Client: The target is 4a-hydroxytetrahydrobiopterin dehydratase from Alphaproteobacteria: MNEKLLSYFLENNWEVRSDNKTALKVFKFKDFKCAFSWMILLAFVSENQNHHPEWKNVYNKIEVTLTTHDLGMLSERDVNLAKEMDKEFEKYIQKV

The starting nanobody, numbered sequentially like the target, is: QVQLQESGGGLVQAGGSLRLSCAASAAISSFYKLGWYRQAPGKERAAAAAAYSSGNTAAADSVKGRFTISRDNAKNTVYLQMNSLKPEDTAVYYCAASDPGGAYIDYWGQGTQVTVSS

Modelled complex:
């Protein structure tokens, strides 16, 4: 279980901190409109999953921190939300 | 144009050690993430170890305690110290880097072969 959780985060540019208690990633967008629209979409996703991030938006960047507060550590719920965040973010960027 | 160049690969017996080096054409202090990925025969490329601009490091469970990532900012070089090597560590090892705010690996090296014989 923990090995699978760590693998997803490591593979997808999430920084696992505090001995597997939190995962952090910064998402950078073209502009504020893109960042905020992604944030709105993920707010609905978070509500549907009943699992919510700690996050901060400054202009075109959103810093996201995931943890399962009642456990005080990372869980499958954090990976499930991270997957949706990464999936939807792909729609806002174009790879070389 | 950032370029990453790996070196230090080779053939080593099980239980042995190798140190991989990755020289960058730009200041490595400017990256969000520096990492080592590996691709074993018939498998997908997977992350082995990473170092973040925060100073934090992470390693895959399969290499935790055996592989250590480090950096020398003055030499623009990141290292992977690989100890207690096993045949299953046989793979092409790639240096990788991400810019701040990036969701993906922005720069890849060409890879260096590590072969661990039993």
């Amino acid at each position: 279980m923990n090995e699978k959780l760590l693998s997803y985060f490591l593979e997808n540019n999430w920084e696992v901190r505090s001995d597997n208690k939190t995962a952090l990633k910064v998402f950078k967008f073209k502009d504020f409109k893109c960042a905020f629209s992604w944030m709105i979409l993920l707010a609905f996703v978070s509500e549907n999953q009943n699992h919510h991030p700690e996050w901060k938006n400054v202009y075109n960047k959103i810093e996201v921190t995931l943890t399962t507060h009642d456990l005080g550590m990372l869980s499958e719920r954090d990976v499930n939300l991270a997957k949706e965040m990464d999936k939807e973010f792909e729609k806002y960027i174009q790879k070389v | 144009q950032v370029q990453l160049q790996e070196s230090g690969g080779g053939l080593v017996q099980a239980g042995g050690s190798l140190r991989l080096s990755c020289a960058a054409s730009a200041a490595i202090s400017s990256f969000y993430k520096l990492g080592w990925y590996r691709q074993a025969p018939g498998k997908e490329r997977a992350a082995a170890a990473a170092a973040y601009s925060s100073g934090n490091t992470a390693a895959a469970d399969s290499v935790k305690g055996r592989f250590t990532i480090s950096r020398d900012n003055a030499k623009n070089t990141v290292y992977l110290q690989m100890n207690s090597l096993k045949p299953e560590d046989t793979a092409v090892y790639y240096c990788a880097a991400s810019d701040p705010g990036g969701a993906y690996i922005d720069y890849w090296g060409q890879g260096t072969q590590v072969t661990v014989s039993s």

Where is the site?

Consultant: It spans the target's N-terminal helix (L6, L10, E11), the following loop (N13 to V16), a strand (K25, V26) and a later helix (D86 to I93). The structures and outcomes I describe are model predictions, untested by experiment.

Client: What do the nanobody mutations S98E and G102D in CDR3 do?

Consultant: They are predicted to be damaging. S98 hydrogen-bonds to target N13, which G102 only grazes. The candidate has no reliable pose, so the cause is uncertain.

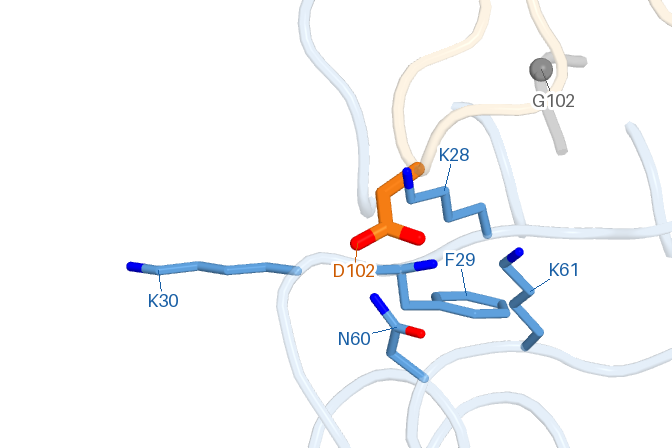
G102D overlaid on the parent's pose near target K28, F29 and K30, with old side chains gray, new ones orange and target residues blue. Throughout, dashed lines are the polar contacts of just the one model drawn; the discussion ignores those that don't recur across predictions.

Client: And Y52V in CDR2 with Y104L in CDR3?

Consultant: The predicted effect is negative, with no dependable pose. Y52 bonds to the target's W14 backbone and Y104 to E90, which neither aliphatic side chain could do.

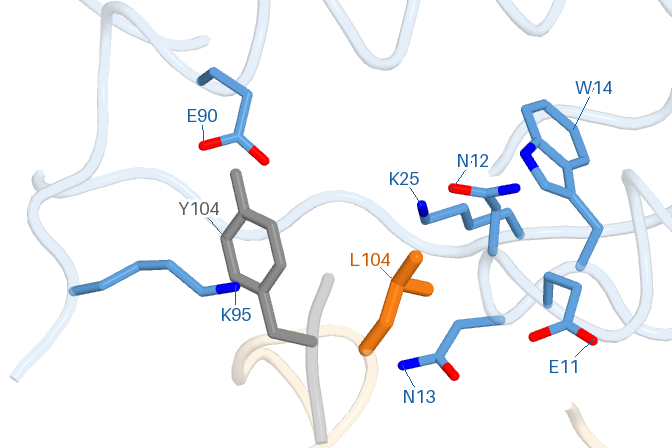
Y104L overlaid on the parent's pose near target N13 and E90.

Client: What about Y52K and A59L in CDR2, with A103Q and I105L in CDR3?

Consultant: That is predicted to be damaging. In the parent, Y52 rests against target E15 and A103 against F89, while A59 and I105 make little contact. Without a trustworthy new pose, I cannot assign blame.

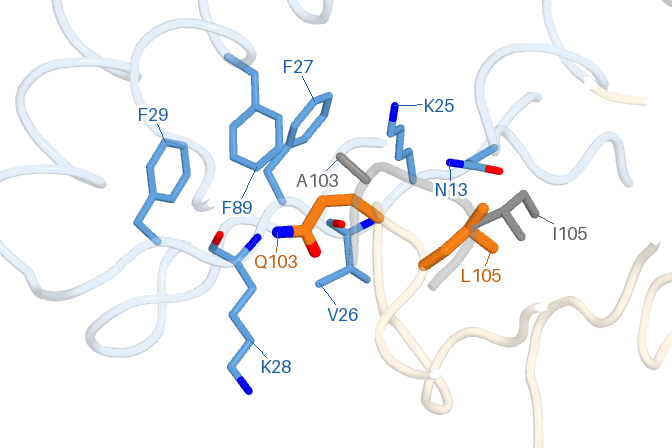
A103Q and I105L near target N13, K25 and F89.

Client: How about K33Q in CDR1 and S54T in CDR2?

Consultant: The predicted effect is strongly positive, making this the parent. Q33 keeps lysine's hydrogen bonds to target N13 and the L10 backbone, and also packs against L10. T54 keeps the bond to E15 and adds packing, plausibly through its methyl. The pose shifts too: binder Y32 bonds to E15, and binder D61 leaves the like-charged target E3.

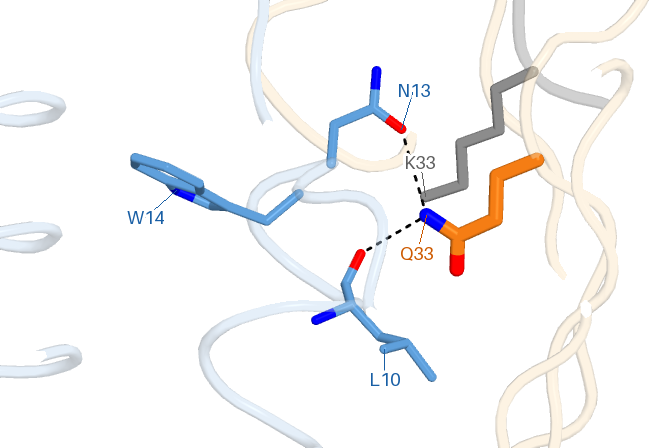
K33Q beside target L10, N13 and W14.

Client: What of Y52N, N56F, A103N and I105L, across CDR2 and CDR3?

Consultant: They are predicted to be very damaging, and no convincing pose emerges. Phenylalanine cannot reproduce N56's hydrogen bond to target E15, and asparagine lacks the ring Y52 lays against W14, so both may contribute.

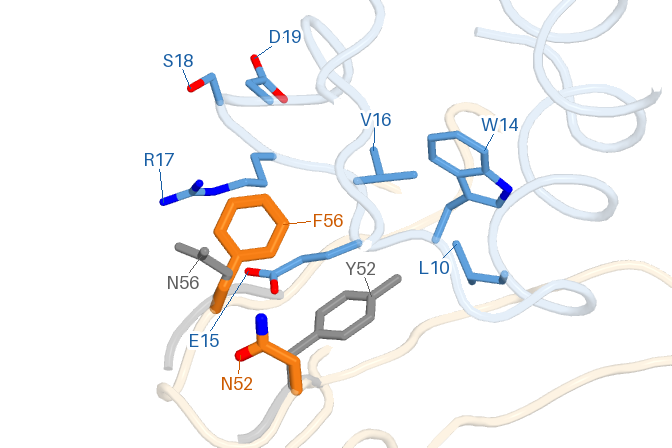
Y52N and N56F overlaid on the parent's pose near target W14, E15 and V16.

Client: And Y32E in CDR1 with A58K in CDR2?

Consultant: The predicted effect is strongly negative. The pose is unresolved, but charge could explain it: glutamate replaces a partner of acidic target E15, and lysine replaces an alanine touching nonpolar V16.

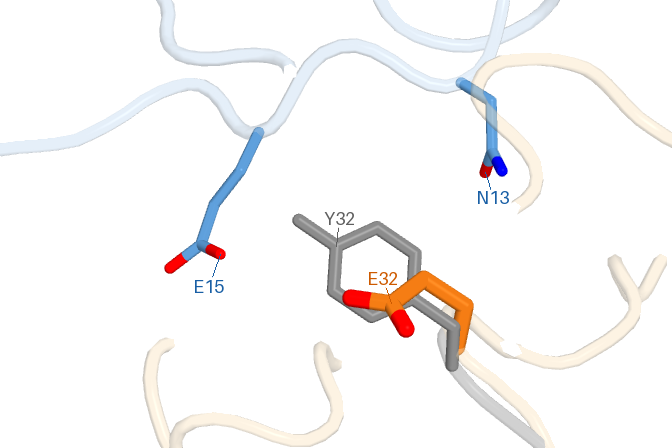
Y32E overlaid on the parent's pose near target N13 and E15.

Client: How do S98L and Y104E fare in CDR3?

Consultant: They are predicted to be damaging. L98 touches target N13 but cannot make serine's hydrogen bond. E104 reaches target I93, where Y104 had only glancing contacts, but binder I105 loses its backbone bond to E11.

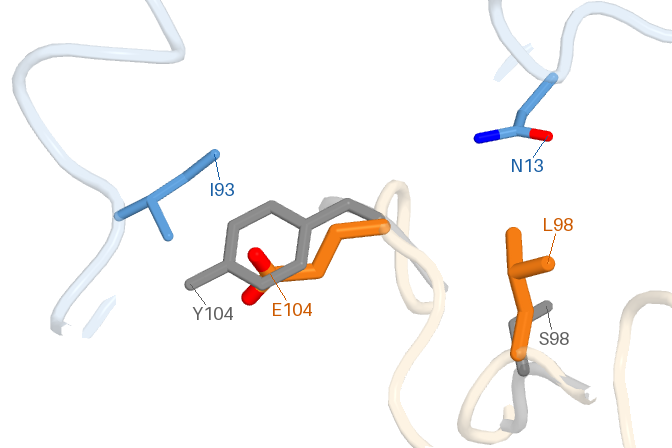
Y104E and S98L near target N13 and I93, with the parent overlaid on the new pose.

Client: What about T54V in CDR2 with S98T in CDR3?

Consultant: The predicted effect is strongly negative. Valine has threonine's shape without its hydroxyl, and loses the bond to target E15. T98 keeps a hydroxyl yet loses the bond to N13, perhaps because its methyl interferes.

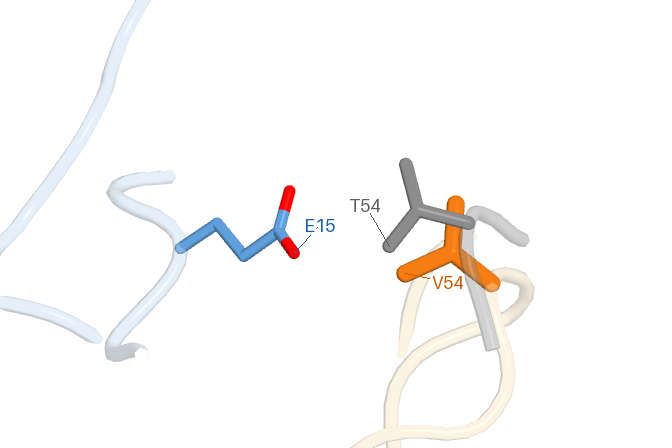
T54V beside target E15.

Client: And A50L in CDR2 with Y104K in CDR3?

Consultant: This candidate's mutations are predicted to be damaging. L50 contacts target L10 as alanine does, and K104 merely brushes N13. Binder Q33 loses its hold on L10, possibly crowded by the larger leucine.

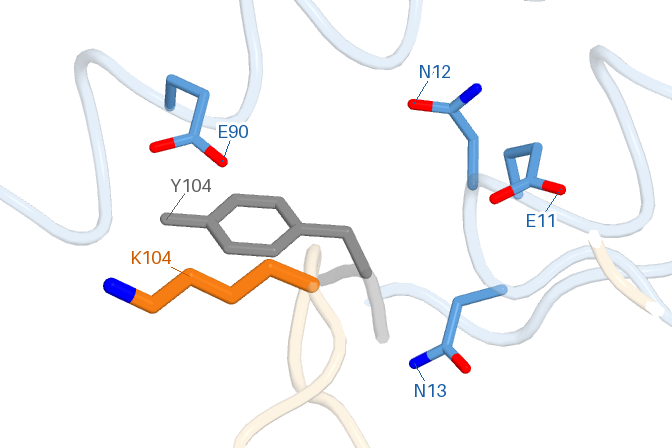
Y104K near target E11, N12, N13 and E90.

Client: What do Y52F in CDR2 and A103L in CDR3 give?

Consultant: They are predicted to be advantageous and are carried forward. F52 gives up tyrosine's hydrogen bonds but packs against target L10 as well as W14 and E15. L103 keeps the backbone bond to K25 and reaches target F89 and I93. Better nonpolar contact at either position could explain the gain.

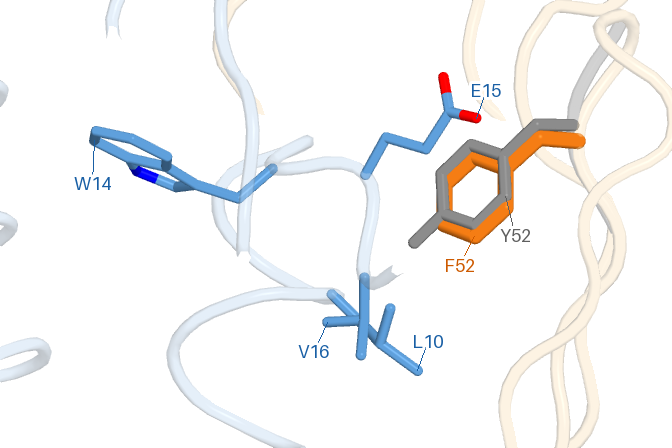
Y52F beside target L10, W14, E15 and V16.

Client: How about F52N and N56D in CDR2?

Consultant: The predicted effect is strongly negative. N52 bonds to target E15 but abandons L10 and W14. D56 swaps a hydrogen bond to E15 for a like charge beside it, which is probably repulsive.

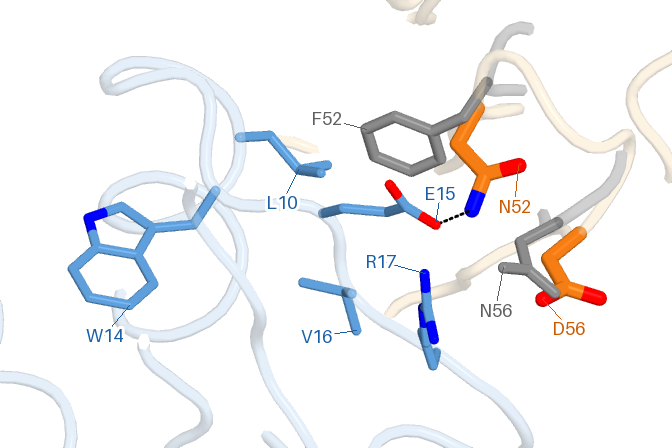
F52N and N56D near target L10, W14 and E15.

Client: And F52Y and T54S in CDR2, with L103P and I105P in CDR3?

Consultant: That set is predicted to be very damaging. Y52 regains its bonds to the target backbone, but S54 loses packing on E15. P103 leaves target F89 and I93, and P105 loses the backbone bond to E11, perhaps because proline has no amide hydrogen.

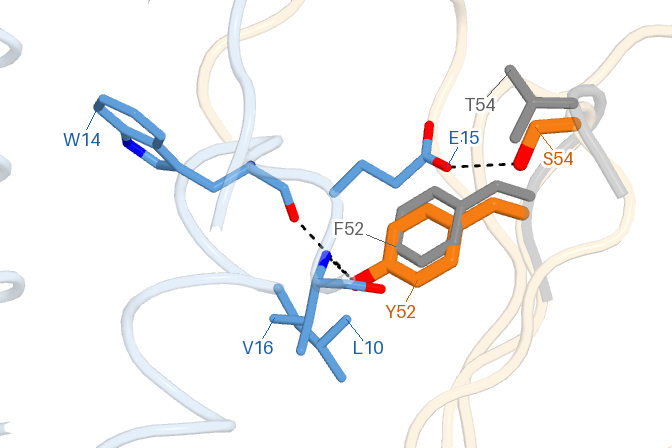
F52Y and T54S near target W14, E15 and V16.

Client: What about F52L in CDR2 with D99N in CDR3?

Consultant: The predicted effect is strongly negative, with no credible pose. D99 hardly touches the target, so I suspect leucine cannot replace the flat ring against L10, W14 and E15.

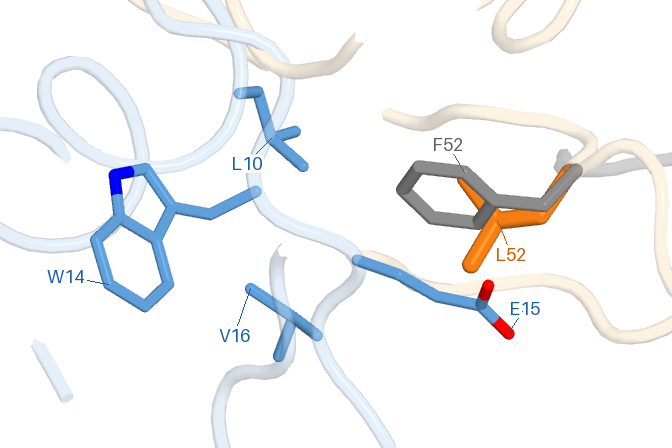
F52L overlaid on the parent's pose near target L10, W14 and E15.

Client: And A58V and A59F in CDR2, with D99Y and Y104N in CDR3?

Consultant: Together they are predicted to be advantageous, giving a new parent. The larger V58 adds target L10 to alanine's contact with V16, and Y99 gains a backbone bond to N13. F59 and N104 lose bonds to target N20 and E90, respectively, while binder L103 gains D86 and E90 but leaves F89. No single mutation can be credited.

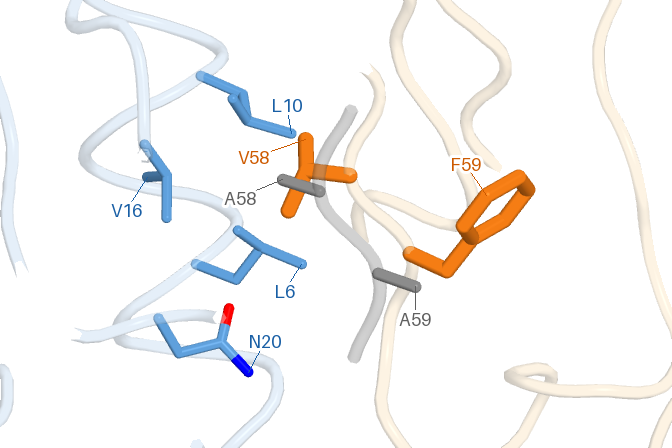
A58V and A59F near target L6, L10, V16 and N20.

Client: How do A50I and F52L fare in CDR2?

Consultant: They are predicted to be very damaging, and the pose cannot be trusted. Both parent residues contact target L10, so added bulk at 50 or the missing ring at 52 may spoil that fit.

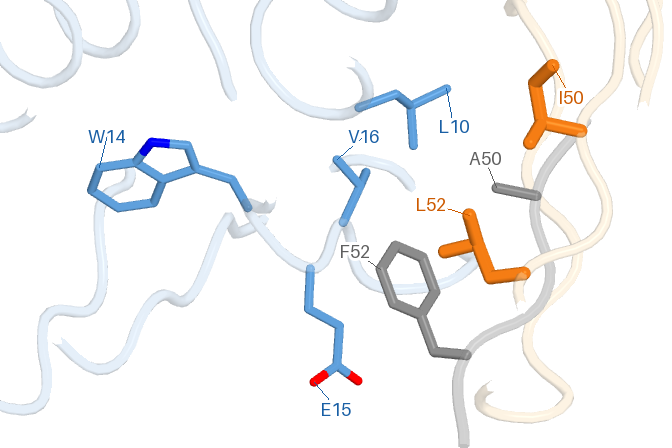
F52L and A50I near target L10, W14 and E15.

Client: What of Q33M in CDR1 with S98T in CDR3?

Consultant: The predicted effect is strongly negative. M33 still touches target L10 but lacks the amide that bonds to its backbone. T98 again loses serine's bond to N13, and binder Y37 loses its bonds to the target backbone.

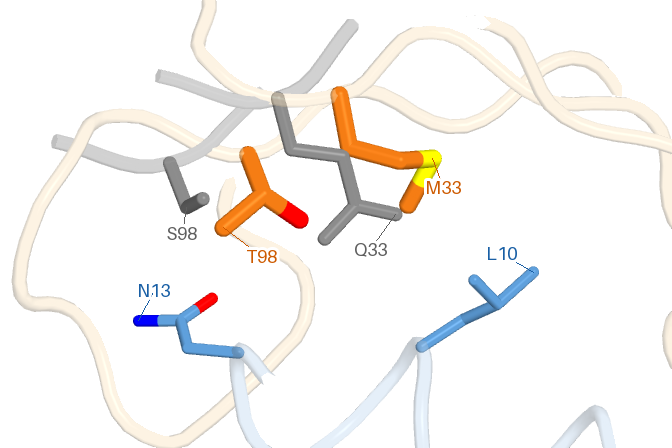
Q33M and S98T beside target L10 and N13.

Client: And P100I with G102S in CDR3?

Consultant: The predicted effect is positive, and both are kept. Proline has no steady target contact, whereas I100 packs against V26, a natural nonpolar partner. S102 retains glycine's backbone bond to N13, and binder Q33 recovers its own bond to N13.

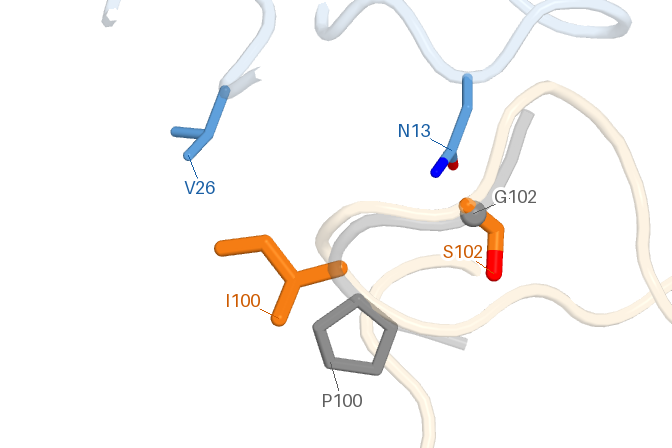
G102S and P100I beside target N13 and V26.

Client: Which design comes out best?

Consultant: That candidate, which is predicted to be far better than the start and has a confidently modelled interface: QVQLQESGGGLVQAGGSLRLSCAASAAISSFYQLGWYRQAPGKERAAAAAAFSTGNTVFADSVKGRFTISRDNAKNTVYLQMNSLKPEDTAVYYCAASYIGSLNIDYWGQGTQVTVSS

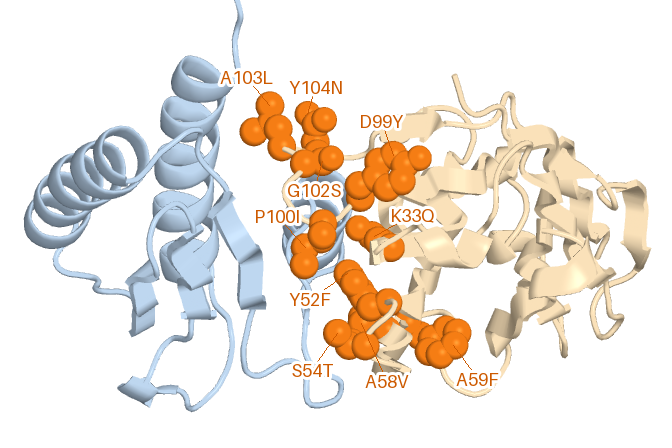
The final complex, with the target pale blue, the binder pale orange and side chains that differ from the start as orange spheres.

Client: So what does this target want from a binder?

Consultant: The predictions favor nonpolar cover for target L6, L10, W14 and V16, from a small A50, an aromatic F52 and V58. They also favor hydrophobic CDR3 residues, with I100 against target V26 and L103 against F89 and I93.

The polar parts take neutral hydrogen-bonding partners: binder Q33 and S98 for target N13, and Y32, T54 and N56 for E15. In the framework, Y37 holds the target's L10 and E11, and R45 forms a salt bridge with E11.

The predictions disfavor acids near target E15, losing the ring at binder position 52 or the hydrogen-bonding groups at 33 and 54, larger residues at 50 or 98, and prolines at 103 and 105. Because every candidate combines mutations, these preferences remain inferences.